# Ranking nanobody variants against a bacterial putative esterase

The target is a putative esterase from bacteria, possibly one domain of a larger protein. Its site spans a largely hydrophobic helical surface, neighboring strands and loops bearing charged residues.

Target sequence: MGHIGIEFIEKGSDFLRATLPVDQRTVQPMGILHGGASVVLAETLGSVASHLAIDDTHYAVGLEINANHIKSAREGLVTGMVTTVHLGKRTHVWDISIRNGKNQLICVSRLTMAILVVS

Starting nanobody: EVQLVESGGGLVQPGGSLRLSCAASGFLFSSGVMGWFRQAPGQEREFVAWIDLNGSLTMYSDSAKGRFTISRDNAKNTVYLQMNSLKPEDTGVYFCAKLRGFFRERGPYNSWGQGTQVTVSS

Predicted starting complex, target first:
Amino acid sequence: MGHIGIEFIEKGSDFLRATLPVDQRTVQPMGILHGGASVVLAETLGSVASHLAIDDTHYAVGLEINANHIKSAREGLVTGMVTTVHLGKRTHVWDISIRNGKNQLICVSRLTMAILVVS
Amino acid sequence: EVQLVESGGGLVQPGGSLRLSCAASGFLFSSGVMGWFRQAPGQEREFVAWIDLNGSLTMYSDSAKGRFTISRDNAKNTVYLQMNSLKPEDTGVYFCAKLRGFFRERGPYNSWGQGTQVTVSS
């Protein structure tokens, strides 16, 4: 969902970071970052991470995502960071934390990706 | 097996533009995170840009940001690098890559093309 402004900003050996703007595209009517936008960021991070981790005979699809919304965000950027919980043959489990510019926790999420064979 | 074939390189004057193309085969293209790297003579390969599965999310090196645009066409199994405002320091061999594993500037497990030469001559 690149048209809501998600931008990848950092790559590491076992993590990936991306930002999401808090603006008219991503806020709910009260002007607070919509929880759904946080979930889009989380799933995007996990999907890319899985596709970097699998070989060419497989692909990944989202199976389940959950999220807990902690603090609100009204402006600026929030940053998501994905790290590994489990890299199995048939499933990957990712942990995503999303924080505001003050490093305060906005959302925690866990994503399960199903790993499928290209047929 | 993954095959990546770059084209579109050439000689260009400073301030000019080039569009590089990379034709990909041997994998499900829409599931591949794709990128461009470059290598100047006597230097290690360096990251230029990468793009996610559907082309909506990108990352650029500091030197590329604002001047280069990575894009992809999943129907044609092709990734592109539009290079504008070229400078002599952009000279080098440009490689298309299918990224795997670690996200460092030079991934040990990436699949690579043979490269296309870009020369920016003052």

All structures and outcomes here are computed, and none is measured by experiment. Numbering is sequential along each chain, without an antibody scheme. Each trial mutates the parent, the best binder so far, and is compared with it.

## Trial 1: S31L and G101Y

What happens when small residues in CDR1 and CDR3 grow, through S31L and G101Y?

Prediction: The pair is disfavored by the calculation. Binder Ser31 only grazes the target, while Gly101 shares a backbone hydrogen bond with target Leu52. The variant cannot be placed reliably, so neither mutation can be singled out.

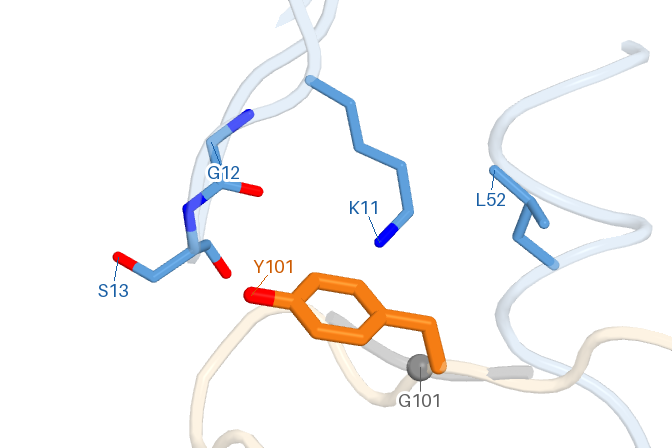
G101Y, with the old residue gray, the new one orange, and target Lys11, Gly12, Ser13 and Leu52 blue. Throughout, dashed lines are the polar contacts of just the one model drawn; the text counts only contacts that most of the models share.

## Trial 2: L99K

Can CDR3 take a charge through L99K?

Prediction: The mutation is expected to impair binding. Binder Leu99 rests against target Leu52, a hydrophobic partner that probably suits lysine poorly, though the new pose is uncertain.

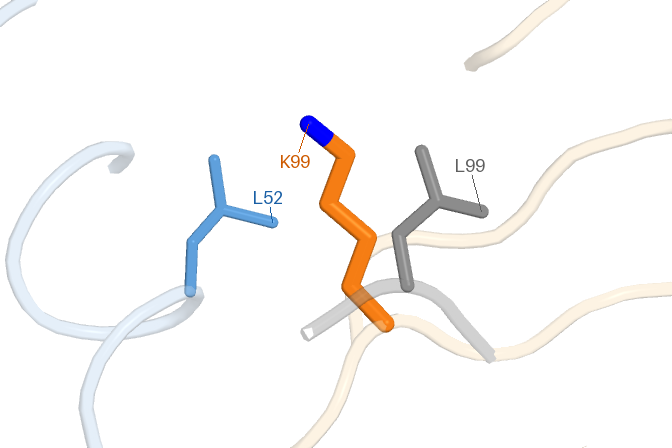
L99K laid onto the parent's pose, beside target Leu52.

## Trial 3: L57Q and F102W

How does polar L57Q in CDR2 combine with bulkier F102W in CDR3?

Prediction: The modelled interface deteriorates. In the parent, Leu57 meets target Ile6, Phe8 and Thr44, and Phe102 meets target Ser13. Either polarity or bulk could be responsible, but no dependable pose emerges.

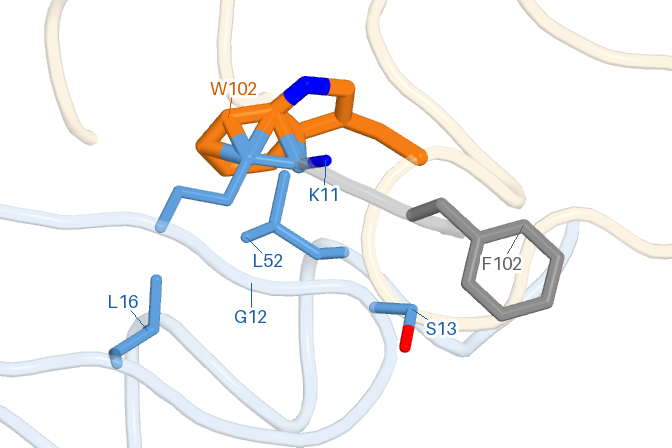
F102W near target Lys11, Ser13, Leu16 and Leu52.

## Trial 4: S31F and M59Y

What do two aromatic rings, S31F and M59Y, bring?

Prediction: Together they are predicted to be damaging. The flexible Met59 of CDR2 lies along target Phe8, Ile9 and Glu10. Rigid rings may fit less easily, although the variant's placement is too doubtful to tell.

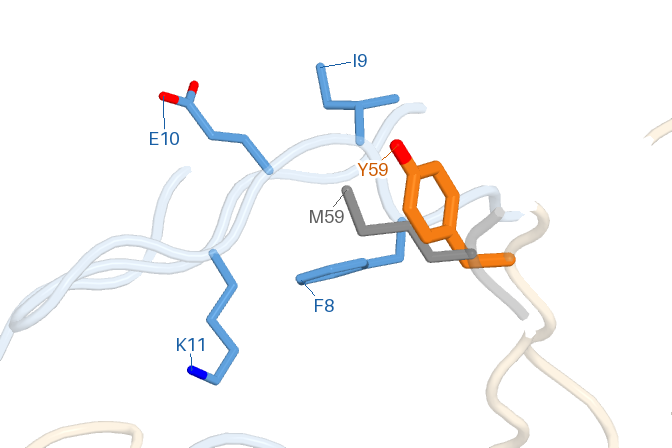
M59Y along target Phe8, Ile9, Glu10 and Lys11.

## Trial 5: S56T

Does the extra methyl group of S56T matter in CDR2?

Prediction: It is predicted to be tolerated, with no clear gain, so the parent stays. Binder Ser56 hydrogen-bonds to the backbone of target Gly2, whereas threonine packs against that residue, apparently an even trade.

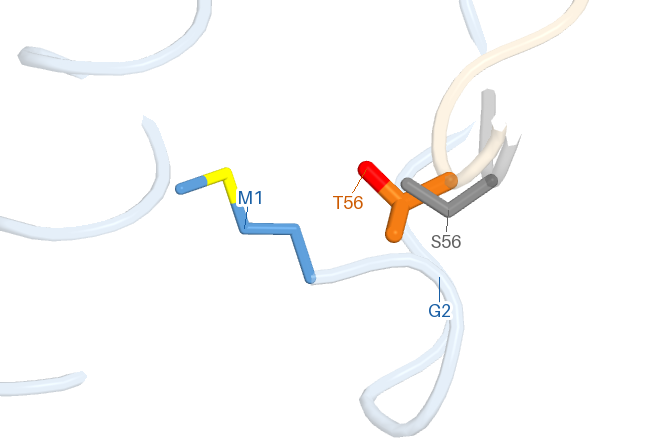
S56T beside target Met1 and Gly2.

## Trial 6: F103T

What if F103T swaps a CDR3 ring for a small polar side chain?

Prediction: The modelled interface improves greatly, and this variant becomes the parent. Binder Phe103 contacts target Phe15, Leu16 and Leu52, while threonine only brushes target Ala53 and Leu87.

The gains appear in CDR1. Binder Leu28 forms a backbone hydrogen bond with target Asp56, and binder Ser31 bonds to the backbone of target His58 and packs against Tyr59. Removing the ring may let the whole nanobody settle better.

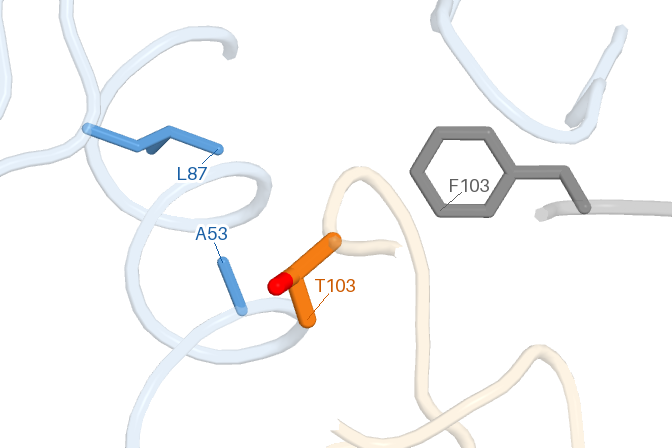
F103T near target Ala53 and Leu87, with the old binder laid onto the new pose.

## Trial 7: M59R

Can one long side chain replace another in CDR2, as in M59R?

Prediction: The calculation strongly disfavors it. Of methionine's partners, target Phe8, Ile9 and Glu10, arginine keeps only Ile9, and binder Ser31 loses its hydrogen bond. Packing along this strand seems more valuable than a positive charge near the glutamate.

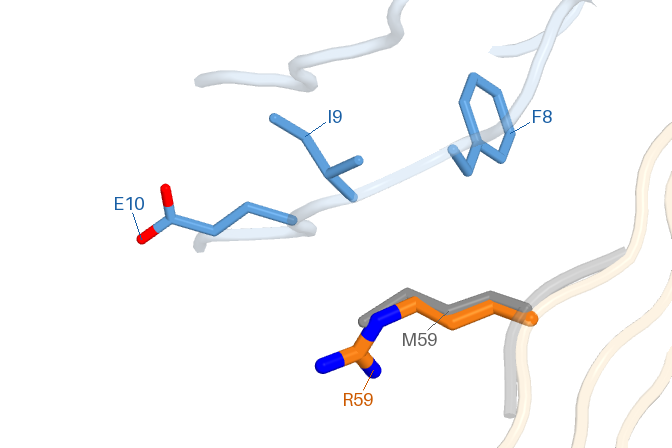
M59R beside target Phe8, Ile9 and Glu10.

## Trial 8: R100G

What follows when R100G removes a CDR3 side chain?

Prediction: The mutation is predicted to destabilize the complex severely. Glycine keeps the backbone hydrogen bond to target Lys11 but loses arginine's salt bridge with target Asp56. Binder Lys98 and Leu28 also lose their bonds to that aspartate, and Ser31 its bond to target His58, suggesting that arginine steadies a wider network.

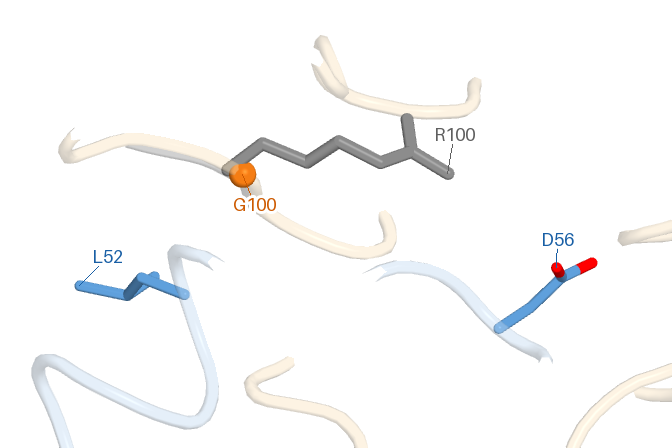
R100G with target Leu52 and Asp56.

## Trial 9: L57A and T58M

How does CDR2 respond to the neighboring mutations L57A and T58M?

Prediction: The pair is predicted to be advantageous and is carried forward. Alanine retains leucine's contacts with target Ile6 and Phe8. Binder Met58 forms a backbone hydrogen bond with that phenylalanine, which threonine scarcely reached, and binder Trp50 gains packing against target Lys11 and Leu16.

CDR1 loses its hydrogen bonds to target Asp56 and His58. A closer fit along the strand may outweigh this, but neither mutation alone can be credited.

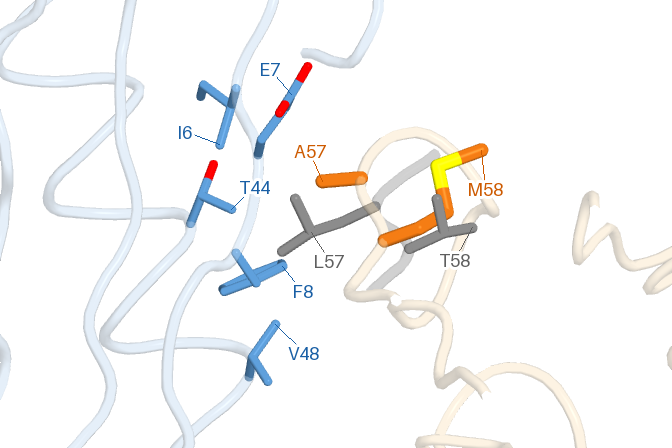
L57A and T58M near target Ile6, Glu7, Phe8, Thr44 and Val48.

## Trial 10: S31D and F102P

What comes of an acid in CDR1, S31D, and a proline in CDR3, F102P?

Prediction: The modelled interface deteriorates sharply. In this parent, Phe102 nestles among target Asp14, Phe15, Leu16, Ala49, Leu52 and Trp94, with a backbone hydrogen bond to target Ser13. Proline lacks both the aromatic ring and a backbone NH. That is a plausible cause, but the variant has no trustworthy pose and the aspartate may contribute.

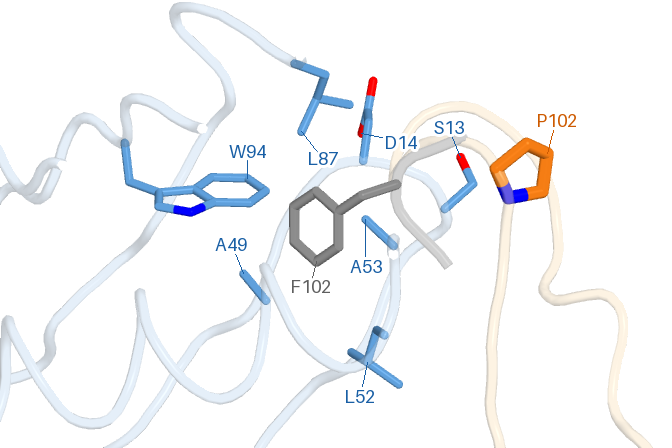
F102P laid onto the parent's pose, among target Ser13, Asp14, Ala49, Leu52 and Trp94.

## Trial 11: G101E

Does CDR3 benefit from the negative charge of G101E?

Prediction: The mutation is predicted to impair binding. Glutamate keeps the backbone bond with target Leu52 and adds a salt bridge with target Lys11. However, binder Arg100 exchanges its bonds to target Lys11 and Asp56 for hydrogen bonds to the target backbone. The new salt bridge may come at the price of a more useful one.

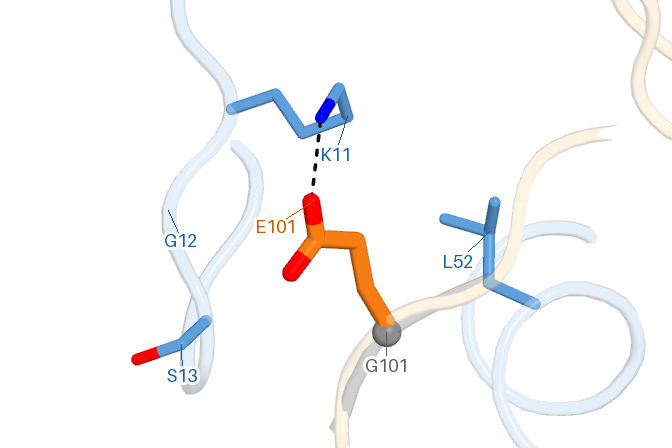
G101E beside target Lys11, Gly12, Ser13 and Leu52.

## Trial 12: L53N

What if L53N makes a CDR2 residue polar at a similar size?

Prediction: The calculation favors it, making this the parent. Both side chains lie against target His51, so the local contact does not explain the gain. Elsewhere, binder Phe27 and Leu28 regain contacts with target Asp56, and Leu28 reaches target Thr57, while binder Val2 and Trp50 give up some packing.

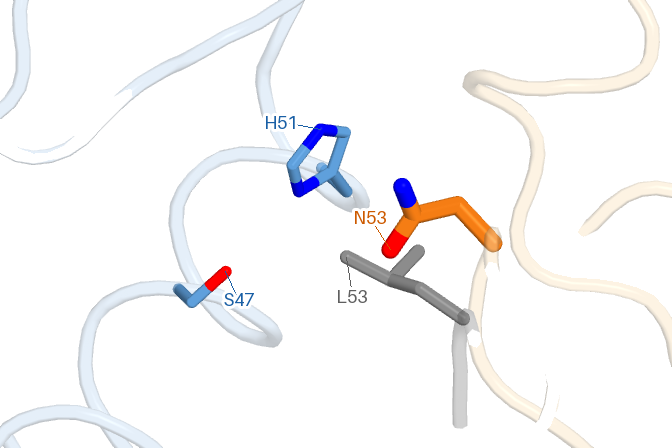
L53N beside target Ser47 and His51.

## Trial 13: F27R and G101S

How do F27R in CDR1 and G101S in CDR3 fare together?

Prediction: They are predicted to destabilize the complex. Arginine largely gives up phenylalanine's packing against target Asp56. Serine adds hydrogen bonds to target Lys11 and Gly12, but binder Arg100 and Leu28 each lose a backbone bond. Again, new contacts may be displacing existing ones.

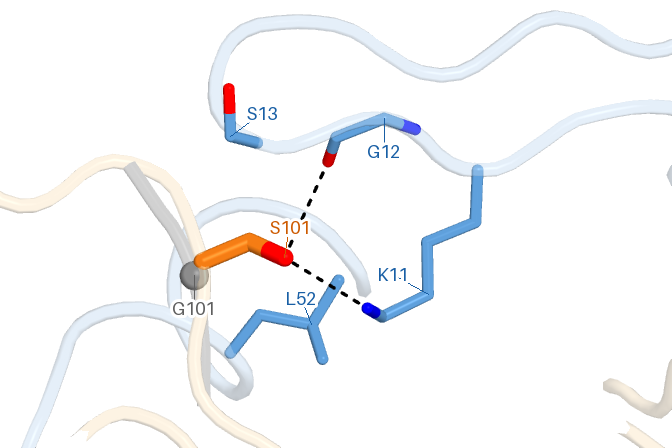
G101S near target Lys11, Gly12, Ser13 and Leu52.

## Trial 14: S31R and A57L

What if S31R in CDR1 accompanies A57L, a return to leucine in CDR2?

Prediction: The combination is predicted to be highly damaging. Leucine keeps target Phe8 and adds Thr44, but arginine loses serine's hydrogen bond to target His58 and its packing against Tyr59. Binder Leu28 also leaves that tyrosine, so a poorer CDR1 fit is a likely contributor.

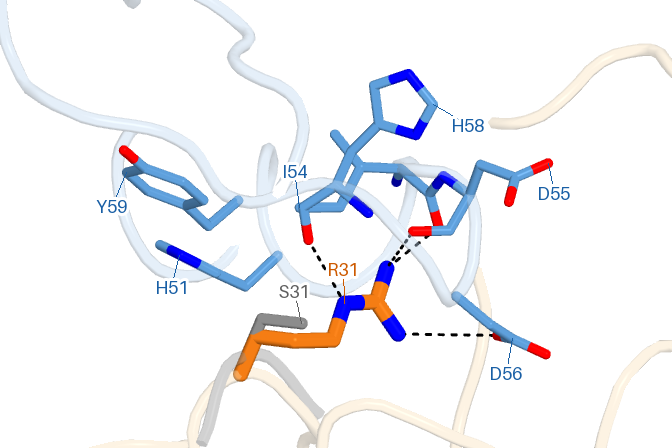
S31R near target His51, Asp56, His58 and Tyr59.

## Trial 15: S31G and D52L

What about trimming CDR1 with S31G while making CDR2 more hydrophobic with D52L?

Prediction: Computed binding is greatly impaired. Leucine keeps aspartate's contact with target Val48 and adds His51. Glycine, however, lacks the hydroxyl that bonded to target His58, and CDR1 loses its packing against target Tyr59. Either mutation could carry the cost.

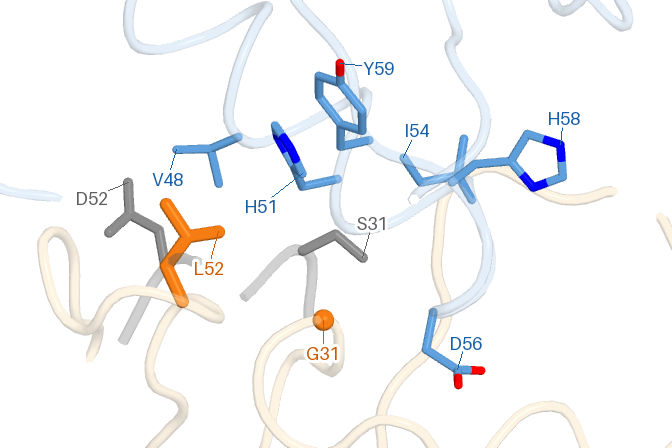
S31G and D52L with target Val48, His51, Asp56, His58 and Tyr59.

## Trial 16: F102M

What changes when F102M replaces a CDR3 ring with a flexible chain?

Prediction: The modelled interface is about as good as before, and the parent is kept. Methionine preserves the backbone bond with target Ser13 and every packing partner except target Leu16. Hydrophobic filling therefore seems to matter more than aromaticity.

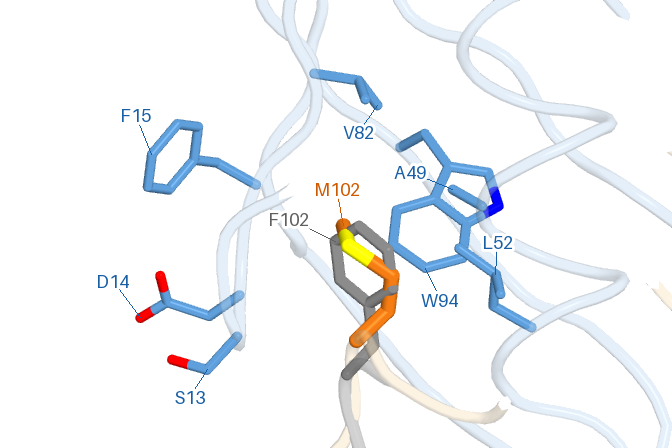
F102M among target Ser13, Phe15, Ala49, Leu52 and Trp94.

## Trial 17: S31N and T103F

Where do S31N in CDR1 and the CDR3 reversal T103F lead?

Prediction: The pair is strongly disfavored by the calculation. Phenylalanine packs against target Asp14, Leu87 and Trp94, where threonine made little contact. Yet asparagine loses serine's hold on target His58 and Tyr59, and binder Leu28 loses its backbone bond and some packing. This fits the idea that the ring unsettles CDR1, though asparagine may also do so.

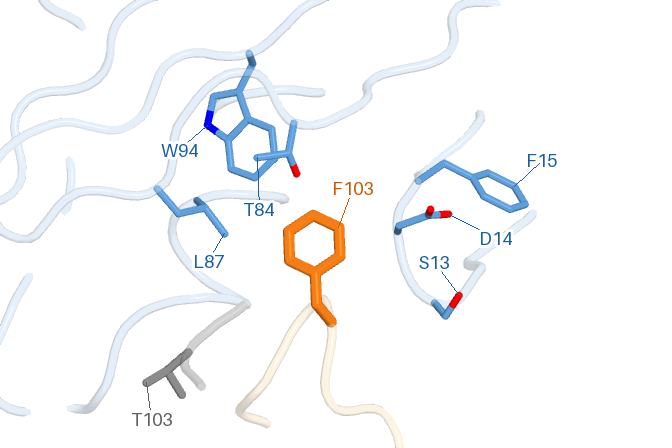
T103F near target Asp14, Leu87 and Trp94, with the old binder laid onto the new pose.

## What the target wants

The best design comes from trial 12 and carries L53N, L57A, T58M and F103T. It ranks far above the start, with a confidently predicted interface.

Final nanobody: EVQLVESGGGLVQPGGSLRLSCAASGFLFSSGVMGWFRQAPGQEREFVAWIDNNGSAMMYSDSAKGRFTISRDNAKNTVYLQMNSLKPEDTGVYFCAKLRGFTRERGPYNSWGQGTQVTVSS

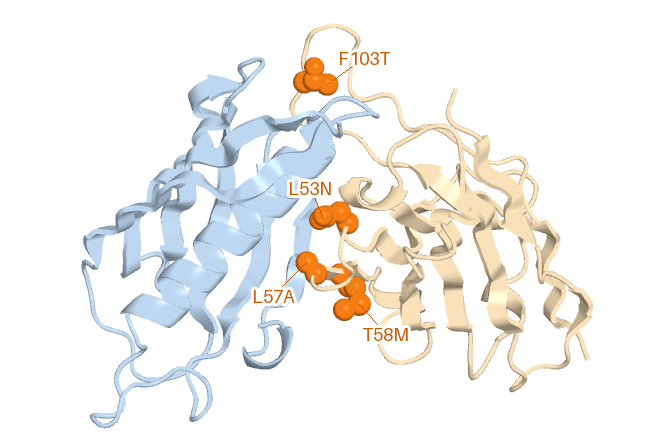
The final complex, with the target pale blue, the binder pale orange and side chains that differ from the start as orange spheres.

In the binder's CDR3, the predictions favor phenylalanine or methionine at 102, against the hydrophobic surface around target Leu52 and Trp94. Binder Lys98 and Arg100 pair with target Asp56. Leucine is preferred to lysine at 99, glycine to glutamate at 101, and small threonine to phenylalanine at 103.

In CDR2, they favor asparagine at 53, Ala57 together with Met58, and uncharged Met59 along the strand carrying target Phe8. In CDR1, Leu28 and Ser31 hold the target stretch from Asp56 to Tyr59. Every replacement of Ser31 ranks lower, although each comes with another mutation.

The calculations argue against positive charge at binder positions 59 and 99, against removing the Arg100 side chain, and against gaining local contacts at the expense of the network around target Asp56.